Mutating a nanobody against a winged helix-turn-helix regulator

A site built from helices poses an awkward chemical problem: most backbone polar groups are already paired, so a binder has to work with the exposed side chains and the few groups left free at the helix ends. Here those side chains were mostly small or aliphatic, with a glutamine and a lysine among them. The target was a winged helix-turn-helix transcriptional regulator from Sphingobacterium alkalisoli, and the binder was a 113-residue nanobody. Every structure and effect described here came from a prediction model, and no binding was measured.

Target sequence: MALYLTRSKTSTIIKEGDKEGNSFSINQQAILKAITVNPRITLPELSAIVGINESNIQKNVKKLRDVGKISRVGPARGGYWKIID

Starting nanobody: QVQLQESGGGLVQPGGSLRLSCAASGTIAEMIFIGWYRQAPGKERELVASIISPSDKIYAESVEGRFTISRDNVKNTLYLQMNSLKPEDTAMYYCRDGTRGSWGQGTQVTVSS

The predicted pose of the binder on its target:
Amino acid sequence: MALYLTRSKTSTIIKEGDKEGNSFSINQQAILKAITVNPRITLPELSAIVGINESNIQKNVKKLRDVGKISRVGPARGGYWKIID
Amino acid sequence: QVQLQESGGGLVQPGGSLRLSCAASGTIAEMIFIGWYRQAPGKERELVASIISPSDKIYAESVEGRFTISRDNVKNTLYLQMNSLKPEDTAMYYCRDGTRGSWGQGTQVTVSS
Repeated sequence: MALYLTRSKTSTIIKEGDKEGNSFSINQQAILKAITVNPRITLPELSAIVGINESNIQKNVKKLRDVGKISRVGPARGGYWKIID
Repeated sequence: QVQLQESGGGLVQPGGSLRLSCAASGTIAEMIFIGWYRQAPGKERELVASIISPSDKIYAESVEGRFTISRDNVKNTLYLQMNSLKPEDTAMYYCRDGTRGSWGQGTQVTVSS
């Protein structure tokens, strides 16, 4: 009788860029390009430009903020996005 | 409002190719953000490929290396060349002008044995 011990890898999908680190998804790339064109773009305007719902925009913007790629400067109304190189 | 009309969908076997076309009534060269989206049954519509003005091209990881987006500014037409098609590429494909928020009607792509 042969018993195979297989170590189950616990797969936790936990972060933006998990595919190999620092790469950005197509939606994140689209958001960054839209911010480059208009740093004062709002989340509804991002939704309209990129063509995905606002909930998905918020999720991707949060991921970009969490990894330090963008930051918000000023208030929610009237502020702007800064892209951090 | 810009009118967009997709064509070129169909039924193909896995590994096959299709070329989608999107005829635009407006000047496609002025569209800052034009691209292809797809929606499979029961799933959210997703961005597949886009040309971001002036000429930057971006692709979803799932199609990179297999799909090629291009445009012809003289014919006012956006293209999606789809090679090495897989069953998971089965979806309704839509063209979209992000500058004006216009969508096409869609063209069905079905990849099945």

Residues were numbered sequentially along each chain, without an antibody numbering scheme. All mutations were in the binder, and each was made on the running best and compared with it.

Step 1 was I52Q, in CDR2, where the isoleucine lay against target K33. The variant was predicted to lose affinity. It could not be placed reliably on the target. The stem of a lysine is hydrocarbon, and a polar amide probably made a poorer partner for it.

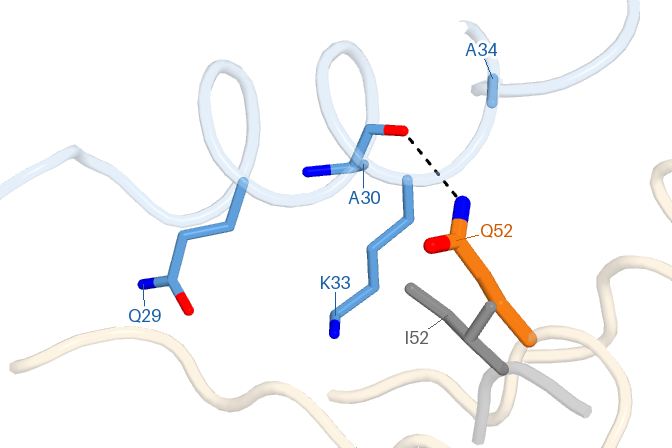
I52Q near target Q29, A30, K33 and A34, with the old side chain in gray, the new one in orange and target residues in blue. In every panel, a dashed line is a polar contact in that particular model; the text goes by what most predictions agree on, which may be fewer bonds.

Step 2 was F33L, in CDR1, where the binder's ring covered target A30, I49 and V50. The modelled effect on binding was a reduction. No dependable complex emerged, perhaps because the smaller leucine left this nonpolar patch underfilled in a design with little other packing nearby.

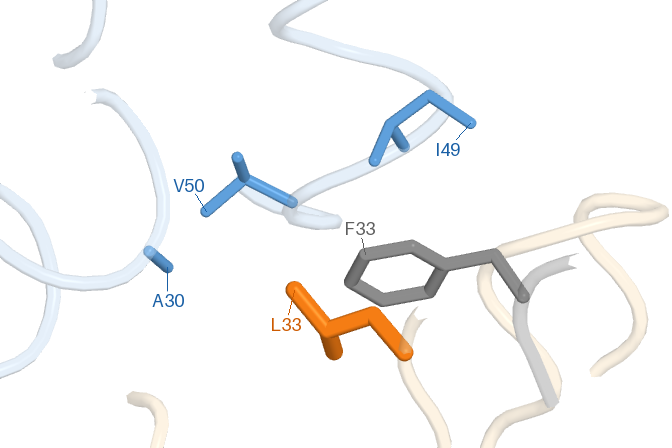
F33L beside target A30, I49 and V50.

Step 3 was I32F, at a CDR1 residue that had no consistent contact with the target. The computed binding call was a gain. The new ring reached target A34, V37 and I49, and probably helped by burying nonpolar surface that isoleucine had left uncovered. I32F was carried forward.

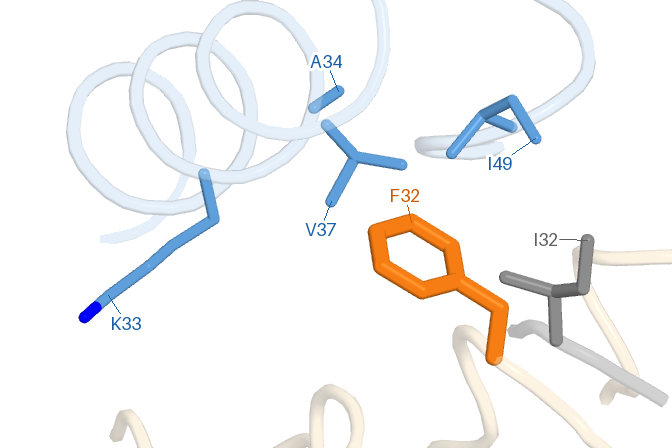
I32F with target K33, A34, V37 and I49.

Step 4 was G98V, in CDR3, where the glycine grazed target A48 and I49. This form was predicted to grip the target far less tightly. Its position on the target became uncertain. There may have been no room for a side chain, or the loop may have needed a backbone conformation that glycine adopts easily.

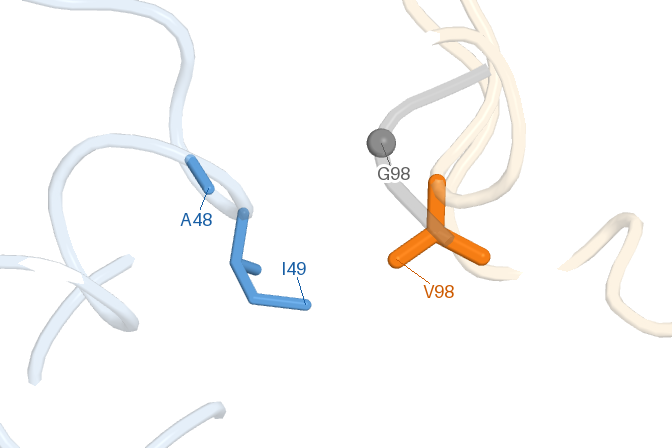
G98V laid onto the earlier design's pose, by target A48 and I49.

Step 5 was R96M. This CDR3 arginine hydrogen-bonded to the backbone of target A48 and I49 and rested against target G51. The expected effect was much weaker binding. The model found no convincing arrangement. Arginine suits the free carbonyls at the end of a helix, and methionine, though long and flexible, cannot donate hydrogen bonds to them.

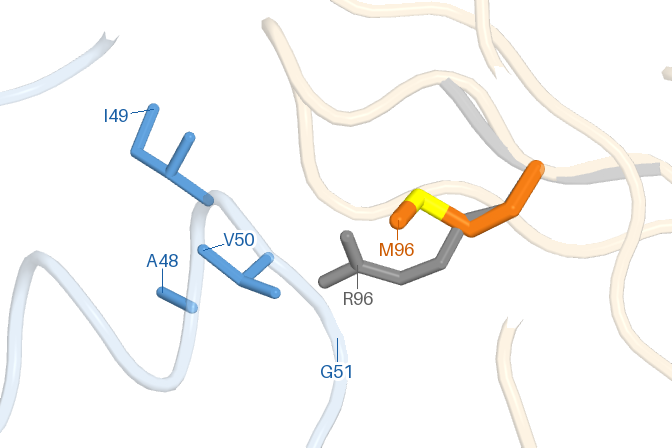
R96M laid onto the earlier design's pose, by target A48, I49, V50 and G51.

Step 6 was D56Y, in CDR2, where the aspartate lay against target K33 and formed a salt bridge with it. The variant behaved in the model as a severely compromised binder. No reliable binding mode remained. Losing the charge pair was the likely cause, although the bulk of tyrosine may have contributed.

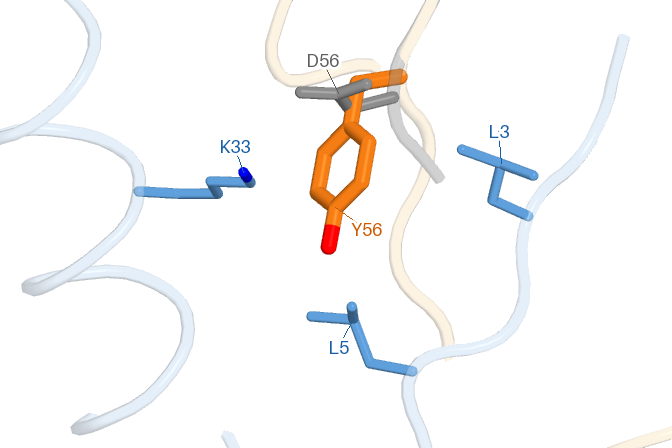
D56Y with target L3, L5 and K33.

Step 7 was S53G, at a CDR2 serine with no lasting target contact. The variant was predicted to keep about the affinity of the running best. Glycine made no steady contact either, suggesting that the hydroxyl had contributed little. The serine was retained.

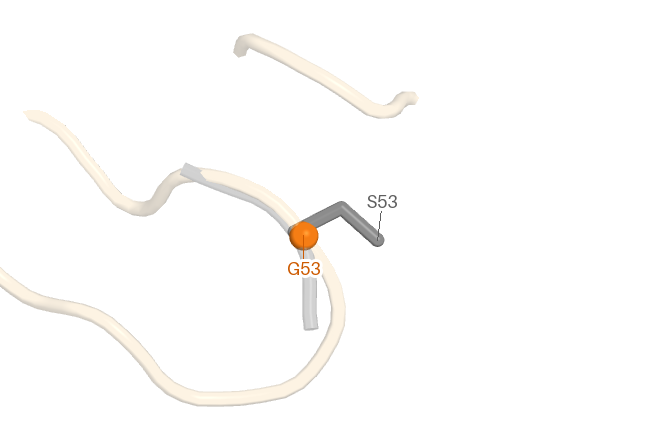
S53G, with no target residue close enough to be drawn.

Step 8 was R96I, again replacing the arginine that bonded to the backbone of target A48 and I49. The computed effect on binding was a large reduction. The complex was poorly defined, as with methionine. The two replacements differed in shape but both lacked charge and side-chain donors, which pointed to the arginine's polar head as the important part.

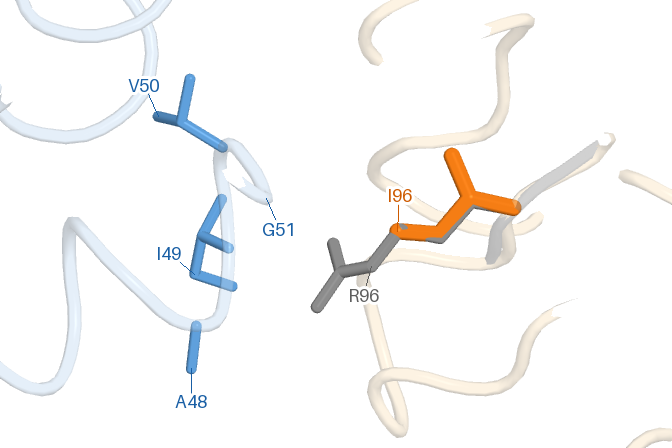
R96I laid onto the earlier design's pose, by target A48, I49, V50 and G51.

Step 9 was I58L, in CDR2, where the isoleucine sat against target I26, Q29 and A30. The predicted binding call was a gain. Leucine touched the same residues, while binder I52 picked up target A30 and binder A60 lost target I26. Moving the branch point one carbon outward may have let the side chain settle better on the helix. I58L joined I32F in the running best.

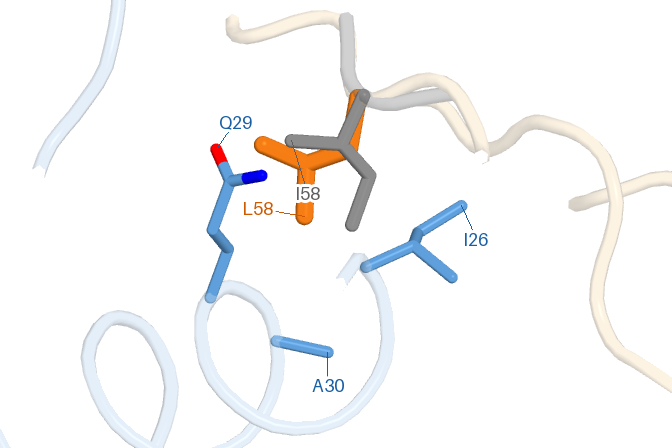
I58L against target I26, Q29 and A30.

Step 10 was Y59E, at a CDR2 tyrosine that only brushed target I26. This form was modelled as gripping the target about as tightly as the running best. The glutamate lay against target I13, binder D56 met target I14, and binder K57 met target S11. Binder E44 also hydrogen-bonded to target N56, while binder I52 lost target A30. The new contacts, mostly with the target's N-terminal stretch, brought no net benefit, and the mutation was not kept.

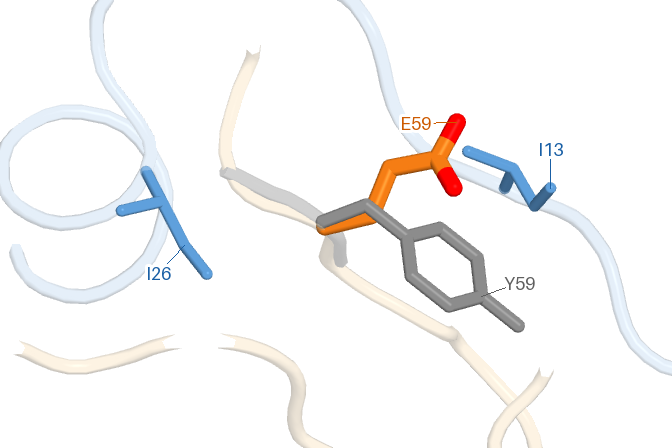
Y59E with target I13 and I26, the old binder laid onto the new pose.

Step 11 was Y59F, which removed the hydroxyl from the same tyrosine at the edge of target I26. The likely effect, by prediction, was weaker binding. Phenylalanine still only skimmed I26; binder A60 regained its contact with that residue, and binder I52 lost target A30. That loss had also occurred with the neutral Y59E, so the contacts did not explain the decline.

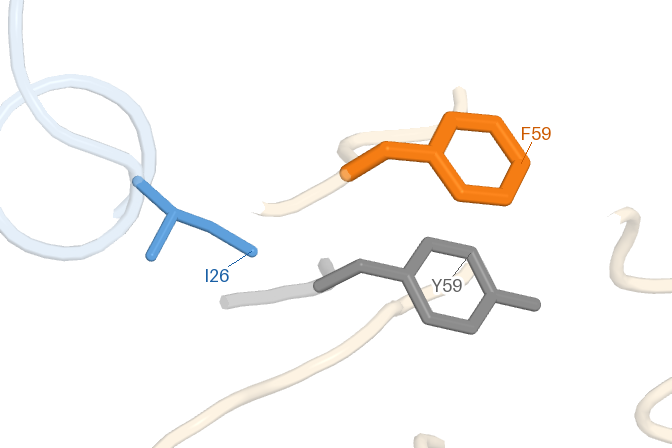
Y59F near target I26.

Step 12 was S50E, at a CDR2 serine in slight contact with target I26. The variant behaved computationally as a badly compromised binder. It had no trustworthy placement. A longer, charged side chain probably crowded the interface and put a carboxylate among nonpolar residues such as target A30 and I49.

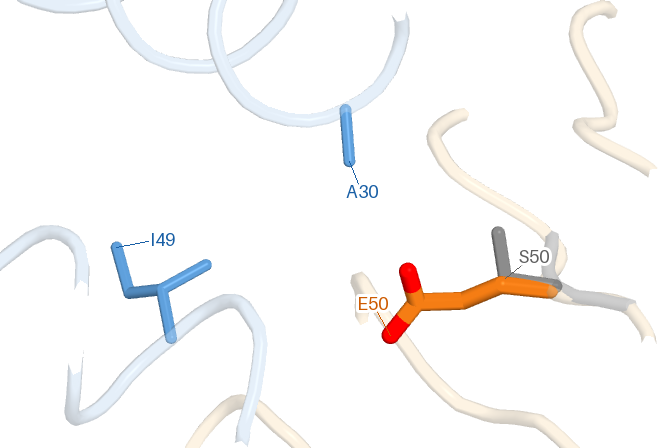
S50E laid onto the earlier design's pose, by target A30 and I49.

Step 13 was Y59W, enlarging the ring that grazed target I26. The variant was predicted to lose affinity. Tryptophan made no more of that contact, and binder I52 again lost target A30. Both aromatic replacements had fared worse while glutamate was tolerated, which might reflect a preference for a polar tip at this position, though the contacts gave no clear reason.

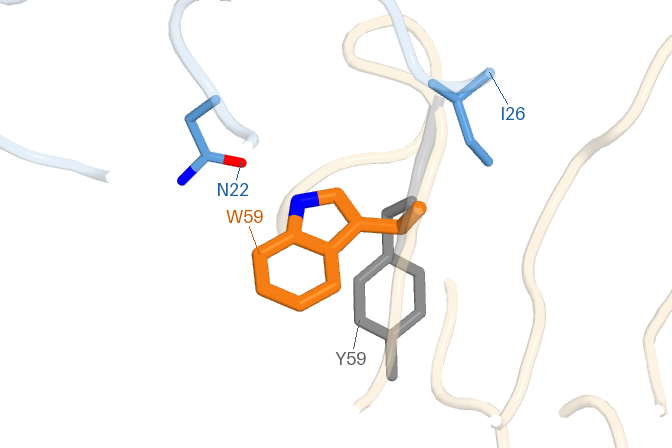
Y59W near target N22 and I26.

Step 14 was F33D, replacing the binder ring that lay over target A30, I49 and V50. The modelled effect on binding was a large reduction. No credible complex was found. Aspartate presumably gave up the packing and added the cost of drawing a charge out of water onto a hydrocarbon surface.

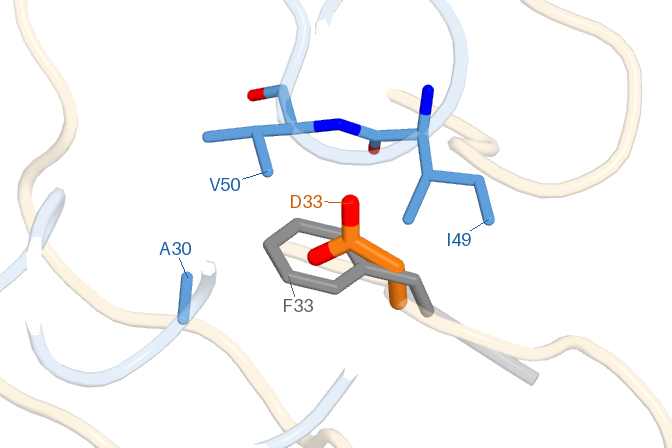
F33D laid onto the earlier design's pose, by target A30, I49 and V50.

Step 15 was I52V, at the isoleucine that by then touched target A30 and K33. The computed binding call was a gain. Valine kept K33 and gave up A30, so added contact was not the explanation. Unlike glutamine it remained nonpolar, and being one carbon shorter than isoleucine it may have eased the fit. I52V was carried forward with I32F and I58L.

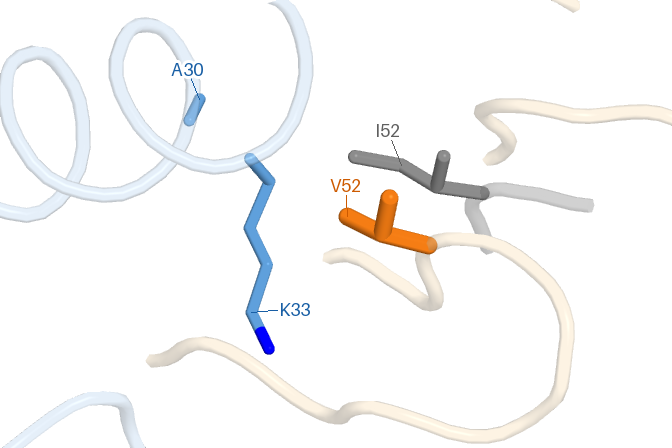
I52V beside target A30 and K33.

Step 16 tried F33L on this newer background, where the phenylalanine still covered target A30, I49 and V50. This form was predicted to grip the target about as tightly as the running best. Leucine only grazed A30 and I49 and no longer reached V50. The mutations adopted since step 2 may have made the interface less dependent on this ring, though none could be credited alone. Phenylalanine was retained.

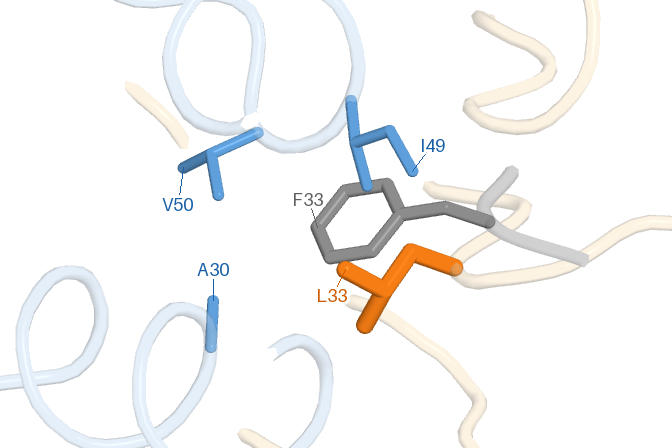
F33L on the newer background, with target A30, I49 and V50.

Step 17 was G98L, at the glycine lying just against target A48 and I49. The expected effect was much weaker binding. As with valine, the model could not settle on a placement. Branching farther from the backbone had not helped, consistent with a need for minimal bulk or for glycine's flexibility.

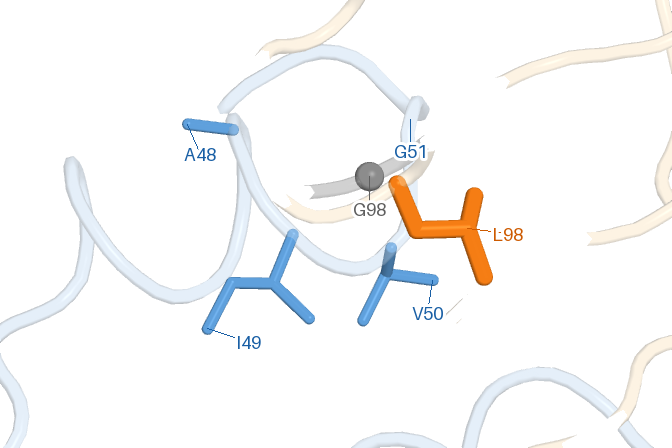
G98L laid onto the earlier design's pose, by target A48, I49, V50 and G51.

Step 18 was S55R, at a CDR2 serine without a regular target contact. In the model the variant behaved as roughly equivalent to the running best. Arginine found no steady partner either and probably stayed in solvent. It was not adopted.

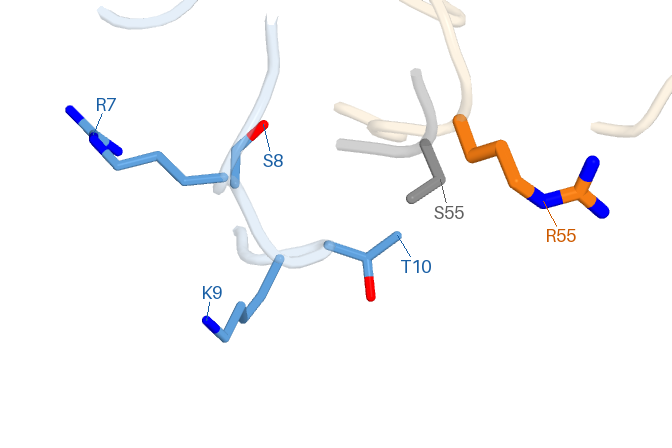
S55R with target R7, S8, K9 and T10.

Step 19 was F33G, which removed the whole side chain from over target A30, I49 and V50. The variant was predicted to lose a great deal of affinity. No well-defined complex remained. Leucine had sufficed on this background, but glycine probably left the patch bare and may also have loosened CDR1.

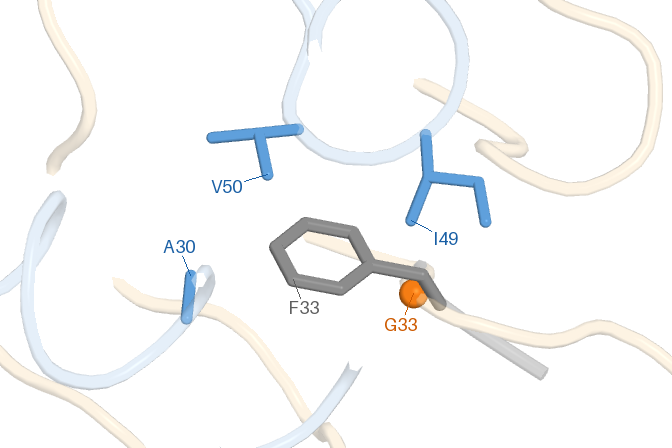
F33G laid onto the earlier design's pose, by target A30, I49 and V50.

The best design overall carried I32F, I58L and I52V. It was predicted to bind far better than the starting nanobody, although its modelled interface was only moderately certain.

Final nanobody: QVQLQESGGGLVQPGGSLRLSCAASGTIAEMFFIGWYRQAPGKERELVASIVSPSDKLYAESVEGRFTISRDNVKNTLYLQMNSLKPEDTAMYYCRDGTRGSWGQGTQVTVSS

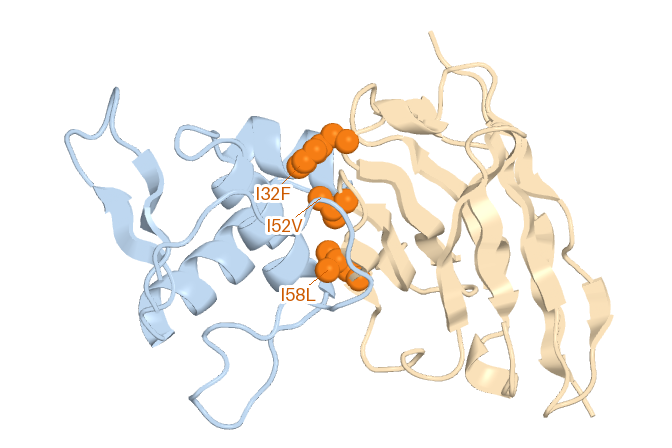
The final complex, with the target in pale blue, the binder in pale orange and the side chains that differ from the start as orange spheres.

The predictions favored nonpolar cover for the target's helical face. Binder F32 lay on target A34, V37 and I49, and binder F33 on target A30, I49 and V50. Binder position 33 needed a substantial hydrophobic side chain, with leucine tolerated only in the improved background. In CDR2, aliphatic shape mattered: leucine was preferred at 58, against target I26, Q29 and A30, and valine at 52, against target K33.

The predictions also favored keeping two charged anchors, binder R96 at the backbone of target A48 and I49, and binder D56 paired with target K33. In the framework, binder Y37 hydrogen-bonded to the backbone of target V50 and binder L47 touched target I26, but neither was varied. Binder positions 53 and 55 tolerated the changes tried, without benefit. The changes to avoid, by these predictions, were uncharged replacements for either anchor, bulk at binder G98, acidic side chains at binder 33 or 50, glycine at 33, glutamine at 52, and phenylalanine or tryptophan in place of binder Y59.